# Substitutions in a nanobody designed against ribonuclease P protein

The nanobody covered a surface of the Salibacterium ribonuclease P protein component made up of a helix near the N-terminus, the face of the neighboring β-sheet and adjoining arginine-bearing loops. All structures were computer models, and the effects on binding were predicted from those modelled interfaces rather than measured.

Target sequence: MKKAYRIKKNHEFSRIFEKGRSSANRQFVIYVMDNSRNDYYRTGLTVSRKMGNAVTRNRIKRLLREVLRDIDSQIEVGRDYIIIARKPVADMDYAQIKKSLKHVMNVAGVLRKRDNHK

Starting nanobody sequence: QVQLVESGGGLVQAGGSLRLSCAASGITSGILRNGWYRQAPGKERELVAGIIIDVDITYYADSVKGRFTISRDNAKNTVYLQMNSLKPEDTAVYYCAALRYYGTLRLYWGQGTQVTVSS

In silico complex, binder last:
């Protein structure tokens, strides 16, 4: 993902927590704020402090970025997302993370349906 | 399933301070977020402050930034709102809220506590 598509500033996180809607499963909490001015989406990634040391948290963030890159075409644009990885994610591999992240995004109603072209 | 009880409201002069408490009881596992909201007469309930428990991130309405501080004692399942430099505009019923995940998300509210700031 390009740097311009990530949410990094604290005030932007706070605004999304304040105004966004939330969805969850056992592994993730996702916050969604509409930003229909944009024809792209942005993501902020954060990891529970209970997950482990900095090495573990950085590994999980890296895996999340890879999953997001993999499913990029399925993610609704015109939205800002915050994704919080909860403690159970620490012991998950890529396939488990991908399945669970897609699940919570589906619960949030932010995955595009497969349309006529595919 | 979750019961929330606020305390610490009252009458205070402008410039003064109050500390609100909100004790959670019942089934408190799975609380993801606590918040404080307020409702003045004739107005809609509005966010004052929130805390995202798993990542310990706090957020505030612009009108209270720098004056109010939210905190949480995880062992006691209690959330606090320290309110400093109070203004008459802060007069409202203050509600605590908890967002809990157990299969689905559910939002729980306390009964509220009155805060009155006299000029």
């Amino acid at each position: 993902m390009k740097k311009a598509y990530r949410i990094k500033k604290n005030h932007e996180f706070s605004r999304i927590f304040e105004k966004g809607r939330s969805s969850a499963n056992r592994q993730f909490v996702i916050y969604v704020m509409d930003n229909s001015r944009n024809d792209y989406y942005r993501t902020g990634l954060t990891v529970s402090r209970k997950m482990g040391n900095a090495v573990t948290r950085n590994r999980i963030k890296r895996l999340l970025r890879e999953v997001l890159r993999d499913i990029d075409s399925q993610i609704e644009v015109g939205r800002d997302y915050i994704i919080i990885a909860r403690k159970p994610v620490a012991d998950m591999d890529y396939a488990q993370i991908k399945k669970s992240l897609k699940h919570v995004m589906n619960v949030a109603g932010v995955l595009r349906k497969r349309d006529n072209h595919k | 399933q979750v019961q929330l009880v606020e305390s610490g409201g009252g009458l205070v002069q402008a410039g003064g301070s109050l500390r609100l408490s909100c004790a959670a009881s019942g089934i408190t596992s799975g609380i993801l977020r606590n918040g404080w909201y307020r409702q003045a007469p004739g107005k809609e309930r509005e966010l004052v402050a929130g805390i995202i428990i798993d990542v310990d991130i706090t957020y505030y309405a612009d009108s209270v930034k720098g004056r109010f501080t939210i905190s949480r004692d995880n062992a006691k399942n209690t959330v606090y709102l320290q309110m400093n430099s109070l203004k008459p505009e802060d007069t409202a019923v203050y509600y605590c809220a908890a967002l809990r995940y157990y299969g689905t998300l559910r939002l729980y509210w306390g009964q509220g506590t009155q805060v009155t700031v006299s000029s």

Residues were numbered sequentially along each chain, without an antibody numbering scheme. All substitutions were in the nanobody, and target residues are identified as such. Each mutant was made from, and compared with, the parent sequence, meaning the best design up to that point.

## I52Y, Y59H and L105W

Combining I52Y and Y59H in CDR2 with L105W in CDR3 was computed to be strongly unfavorable. In the parent sequence, I52 lay against target F17, Y59 against target helix residues S14, F17 and E18, and L105 along target strand residues S22, S23 and A24. The mutant could not be placed reliably on the target. Larger side chains at 52 and 105 may have crowded the interface, but no individual cause could be identified.

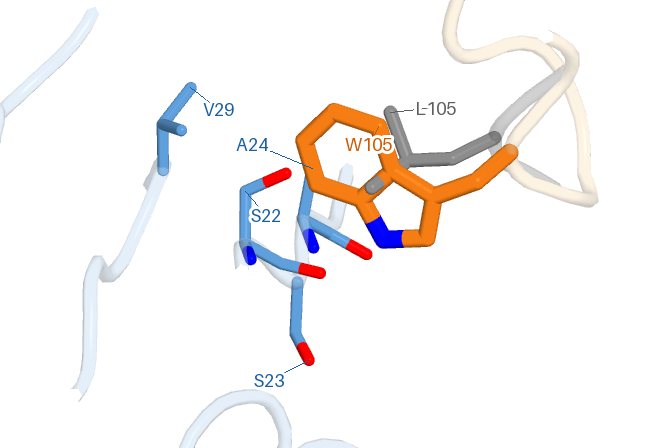
L105W near target S22, S23, A24 and V29, with the mutant laid onto the parent pose, the old side chain in gray, the new one in orange and target residues in blue. The close-ups each come from a single predicted structure, whose polar contacts are dashed; some don't hold up in repeat predictions, and the text doesn't count them.

## D56I

Predicted affinity decreased with D56I in CDR2. The aspartate had both rested against target R49 and formed a salt bridge with it. Isoleucine kept the packing but could not pair with the positive charge, a loss that probably outweighed a new contact between nanobody V55 and target V47.

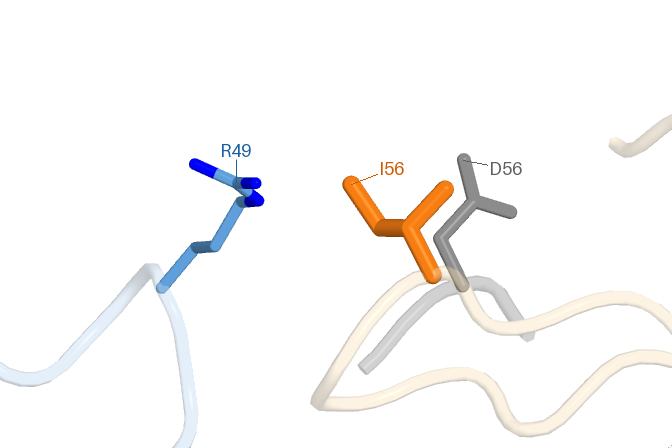
D56I beside target R49.

## R33L

The CDR1 substitution R33L made the modelled interaction much weaker. R33 had only grazed target F17, S22 and Y31, whereas leucine packed against target I16, F17 and Y31 in a shifted pose. Framework residues Y37 and L47 gained contacts with the target helix, but L47 left target E18, and nanobody I52 and I57 both left target F17. The local hydrophobic gain apparently came at the expense of the CDR2 fit.

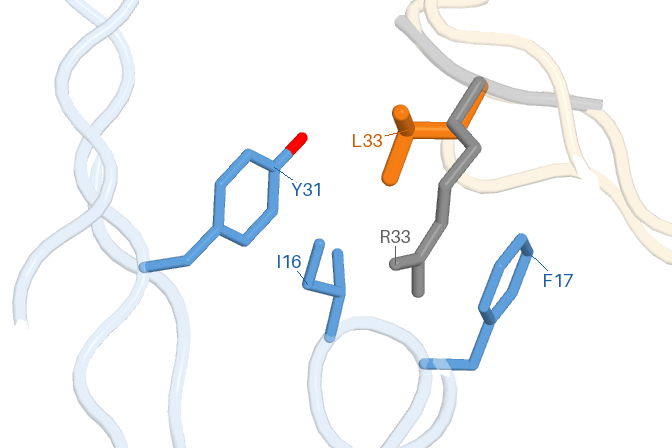
R33L with target I16, F17 and Y31, the parent nanobody laid onto the new pose.

## L105G

L105G sharply reduced predicted binding. Glycine removed the side chain that had covered target S22, S23 and A24, and the model no longer settled on a dependable binding arrangement. Lost packing and a more flexible CDR3 could both have contributed.

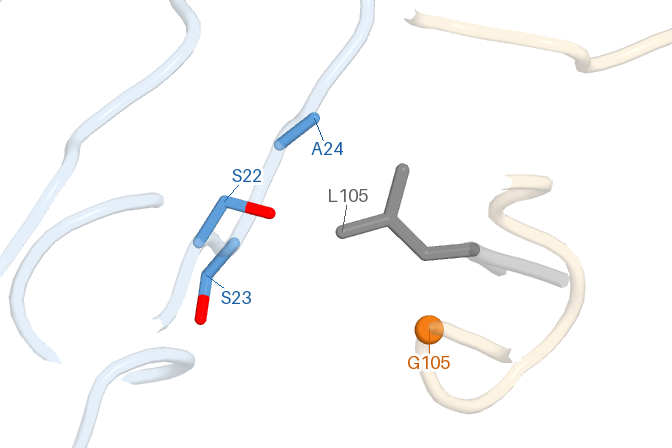
L105G near target S22, S23 and A24.

## L105T

L105T was expected to reduce affinity. Threonine retained contact with target S23 and hydrogen-bonded to the backbone of target S22, but no longer packed against S22 or A24. The polar bond seemed insufficient to replace leucine's broader nonpolar coverage of the strand.

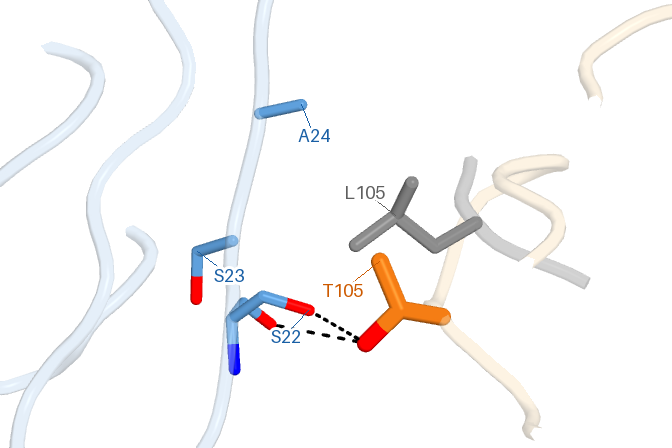
L105T alongside target S22, S23 and A24.

## V55I, Y101F and L107E

Predicted affinity increased when V55I in CDR2 was joined by Y101F and L107E in CDR3. V55 had contacted target I84, and the longer isoleucine also reached target F17 and T46. F101 preserved the tyrosine's contacts with target A24, N25 and R26, while neither residue at 107 engaged the target consistently. Fuller packing at 55 was a plausible explanation, although it was not tested alone. All three substitutions entered the parent sequence.

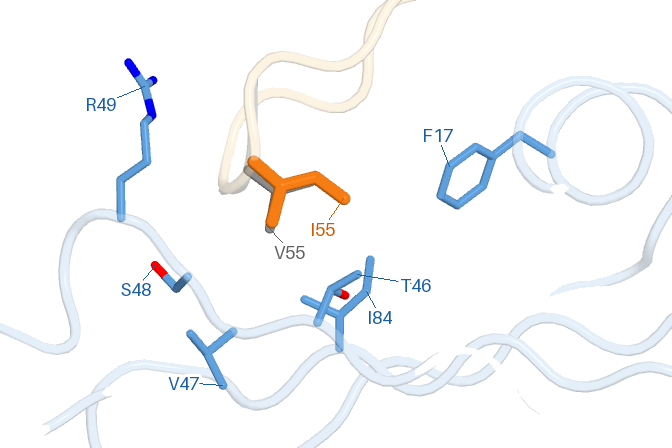
V55I amid target F17, T46, V47, S48, R49 and I84.

## L32E, I52F and F101W

With L32E in CDR1, I52F and F101W, predicted binding was greatly reduced. L32 had been in marginal contact with target V29 and R86, and glutamate formed a salt bridge with R86. F52 extended from target F17 to Y31 and I84, and W101 added target R86 to its partners. Nanobody R33 also gained a hydrogen bond to the target F17 backbone, and nanobody D54 a salt bridge with target K50.

Against these gains, nanobody D56 lost target R49 and nanobody Y59 lost target E18. The contacts did not readily explain so large a decline, though strain from the bulkier rings or partial burial of the new charge was possible.

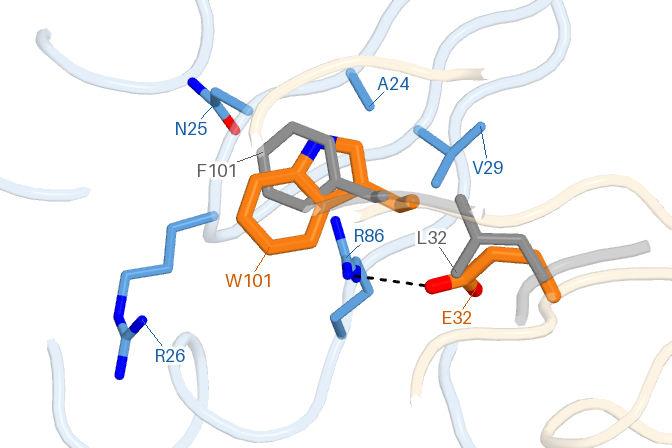
F101W and L32E with target A24, N25, R26, V29 and R86.

## L105F

L105F on its own was computed to be highly unfavorable. Replacing the leucine over target S22, S23 and A24 with a rigid aromatic ring left no trustworthy model of the complex. Taken with the glycine and threonine mutants, this suggested that the site depended on leucine's size and shape as well as its hydrophobicity.

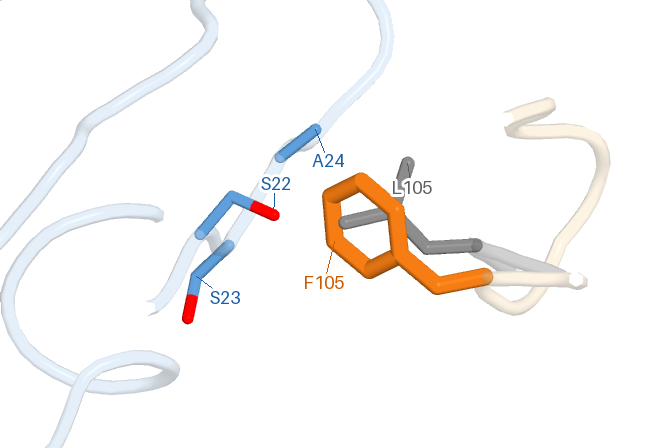
L105F near target S22, S23 and A24.

## Y59L, L99G and F101N

The modelled interaction became far weaker with Y59L, L99G and F101N. L59 kept only target F17 from the tyrosine's helix contacts, and G99 in CDR3 gave up slight contacts with target S22 and Y31. N101 exchanged ring packing over target A24, N25 and R26 for a hydrogen bond to the A24 backbone.

The pose moved, bringing nanobody R33 against target Y31 and into hydrogen bonds with the backbone of target F17 and G20. Nanobody D54 separated from target S48 and R49, and I55 from target T46. Removing two aromatic rings together may have loosened the interface.

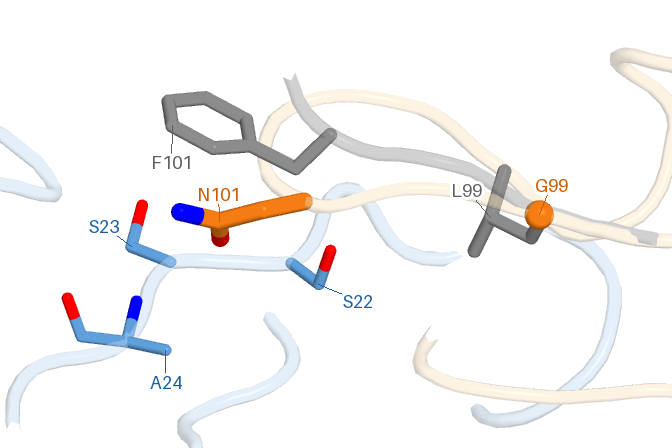
F101N and L99G with target S22, S23 and A24, the parent nanobody laid onto the new pose.

## I53T, F101Y and T104V

Predicted binding was essentially unchanged by I53T, F101Y and T104V. Threonine at CDR2 position 53 lost a faint contact with target R49, and CDR3 position 104 had no persistent partner before or after. Y101 covered target A24, N25 and R26 as phenylalanine had, suggesting that either ring was acceptable. Nanobody D56 also lost its packing against target R49. The parent sequence was retained.

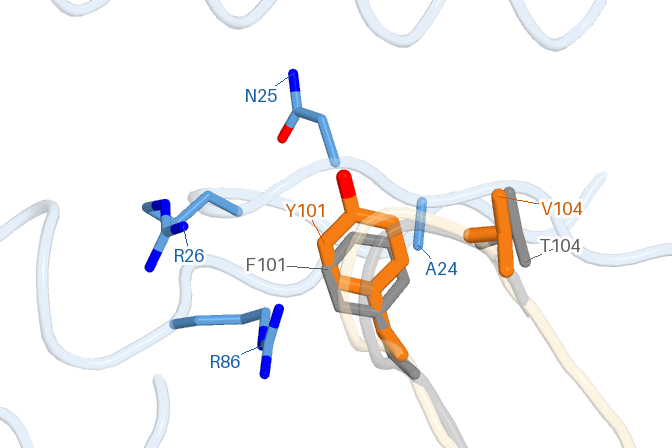
F101Y and T104V with target A24, N25, R26 and R86.

## Y59F

Y59F was expected to enhance affinity. The ring remained against target S14, F17 and E18, and nanobody R33 gained a hydrogen bond to the target F17 backbone. The tyrosine hydroxyl had shown no hydrogen bond to the target, so removing it may have lowered the cost of burying the ring or allowed a better fit. Y59F was carried forward.

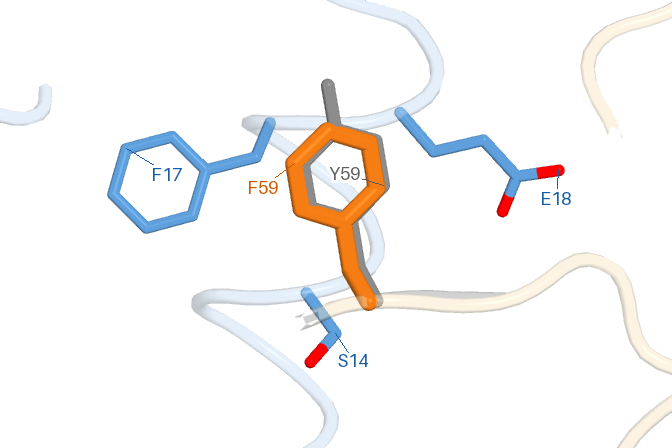
Y59F against target S14, F17 and E18.

## I57F

The modelled interaction got stronger with I57F in CDR2. Isoleucine had contacted only target F17, whereas phenylalanine spread along the target helix over N10, F13, S14 and F17. Covering successive helical turns, including their aromatic side chains, probably more than offset a lost contact between framework L47 and target E18. This mutant became the parent sequence.

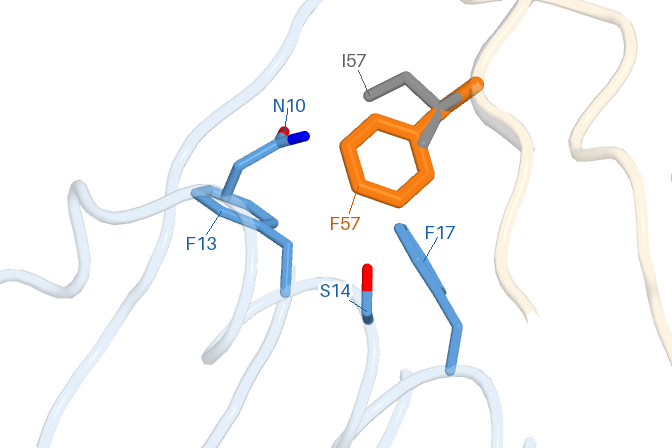
I57F along target N10, F13, S14 and F17.

## F57Y

F57Y left predicted affinity about the same. Tyrosine preserved the packing against target N10, F13, S14 and F17 and added hydrogen bonds to the N10 side chain and the backbone of N10 and S14. These bonds may only have repaid the cost of removing the hydroxyl from water. Phenylalanine was kept.

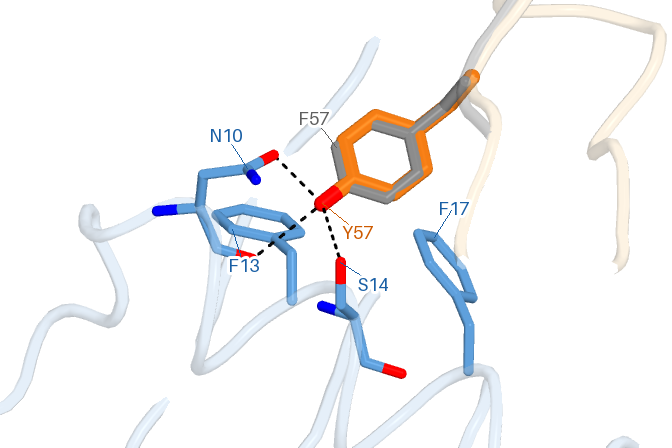
F57Y with target N10, F13, S14 and F17.

## F57L

F57L was computed to be unfavorable. Leucine lost target N10, F13 and S14 and reached only F17, like the original isoleucine. Across the residues tried at 57, the broad face of an aromatic ring therefore appeared to matter more than hydrophobicity alone.

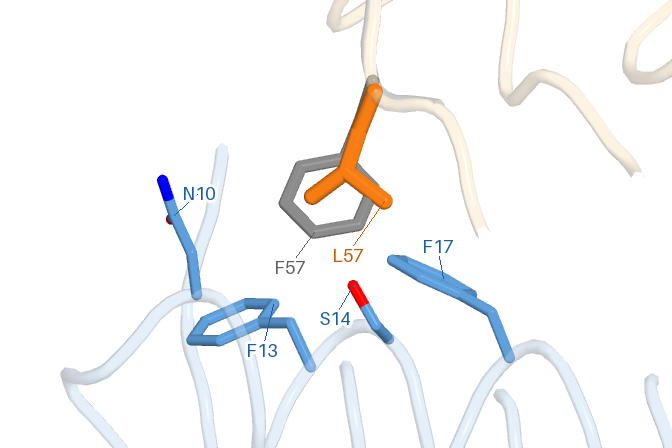
F57L near target N10, F13, S14 and F17.

## I55N, F59T and F101S

Predicted affinity decreased steeply with I55N, F59T and F101S. N55 traded packing against target F17, T46 and I84 for contact with target S48 and hydrogen bonds to T46 and the V47 backbone. T59 contacted target N10, F13, S14 and F17 but not E18. S101 left target A24, N25 and R26 and hydrogen-bonded to target R86.

Framework L47 gained contacts with target F17 and E18, while nanobody R33 and I52 lost their interactions with F17, and D54 its packing on target S48. Small polar groups seemed poor replacements for the nonpolar side chains, although their separate effects were unresolved.

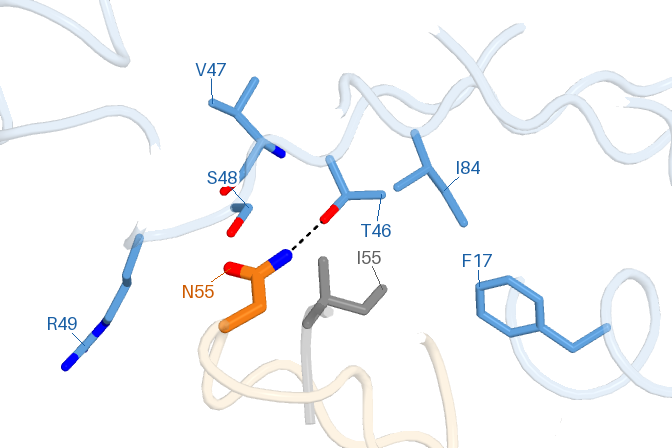
I55N amid target F17, T46, V47, S48, R49 and I84.

## D54S

D54S in CDR2 was computed to be roughly neutral and was not adopted. Like aspartate, serine rested against target S48 and formed a backbone-to-backbone hydrogen bond with target R49. That bond required no particular side chain, which probably explained why the charge was dispensable.

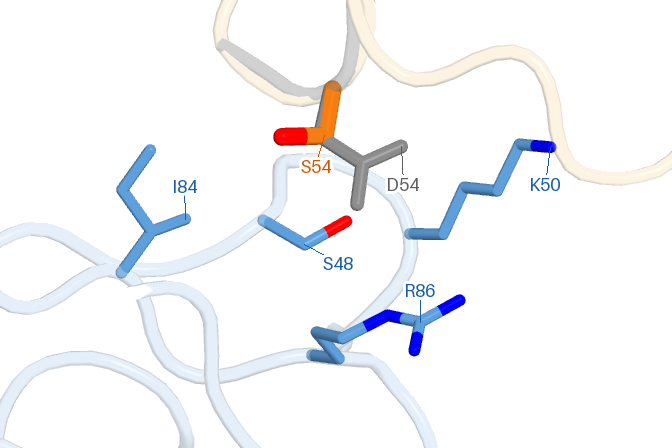
D54S with target S48, K50, I84 and R86.

## L32I

With L32I, predicted binding showed no appreciable change. Both isomers packed against target V29, so this small nonpolar contact appeared insensitive to the branching of the side chain. Leucine stayed in the parent sequence.

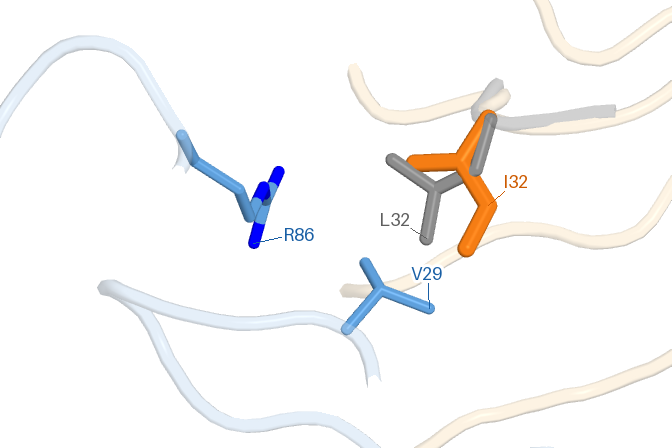
L32I beside target V29 and R86.

## R33Y, D56Q and L99R

The modelled interaction was about equally strong after R33Y, D56Q and L99R. Y33 lost the arginine's hydrogen bond to the target F17 backbone and only brushed target Y31. D56 had packed against target R49 without a salt bridge in this parent, and glutamine kept that contact while adding a hydrogen bond. R99, like leucine, made only glancing contact with target S22 and Y31. Nanobody L47 gained target E18, and I52 gained target Y31. Gains and losses may have cancelled, and the substitutions were not retained.

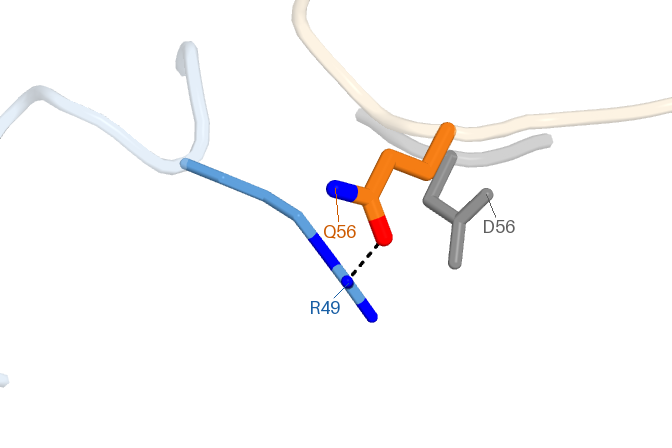
D56Q beside target R49.

## Final design

The best design overall carried V55I, I57F, Y59F, Y101F and L107E. Its predicted binding was greatly improved over the starting nanobody, and its interface was modelled with confidence.

Final nanobody sequence: QVQLVESGGGLVQAGGSLRLSCAASGITSGILRNGWYRQAPGKERELVAGIIIDIDFTFYADSVKGRFTISRDNAKNTVYLQMNSLKPEDTAVYYCAALRFYGTLREYWGQGTQVTVSS

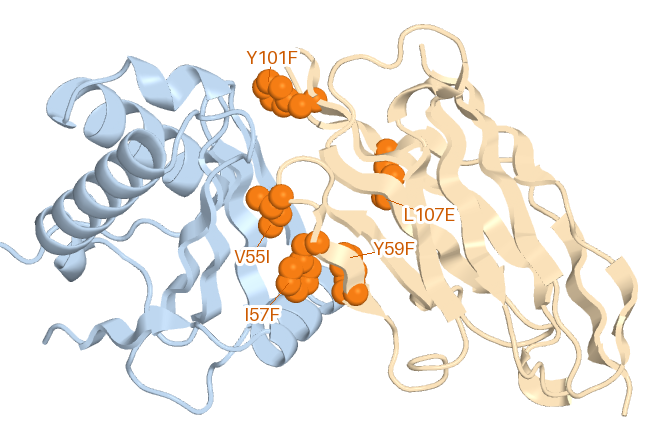
The whole final complex, with the target in pale blue, the nanobody in pale orange and side chains that differ from the start as orange spheres.

## What the predictions favored on this target

The predictions favored nonpolar coverage centered on target F17, which nanobody I52, I55, F57 and F59 all contacted. Along the helix, position 57 suited phenylalanine or tyrosine, and position 59 suited phenylalanine over tyrosine. Isoleucine at 55 linked F17 to target T46 and I84, though its benefit was seen only in combination. In CDR3, the better designs placed phenylalanine or tyrosine at 101 over target A24, N25 and R26, and leucine at 105 over target S22, S23 and A24.

Polar interactions had more local roles. Position 54 accepted aspartate or serine while its backbone bonded to target R49, and aspartate was preferred to isoleucine at 56, beside the same arginine. Nanobody R33 bonded to the target F17 backbone, and leucine or isoleucine at 32 served against target V29.

The predictions argued against leucine at 33, aliphatic residues at 57, and glycine, threonine or phenylalanine at 105. Combinations that put an aromatic ring at 52, or replaced the rings at 59 and 101 with smaller groups, also fared badly. New hydrogen bonds or salt bridges did not reliably raise predicted affinity, particularly when existing packing was lost.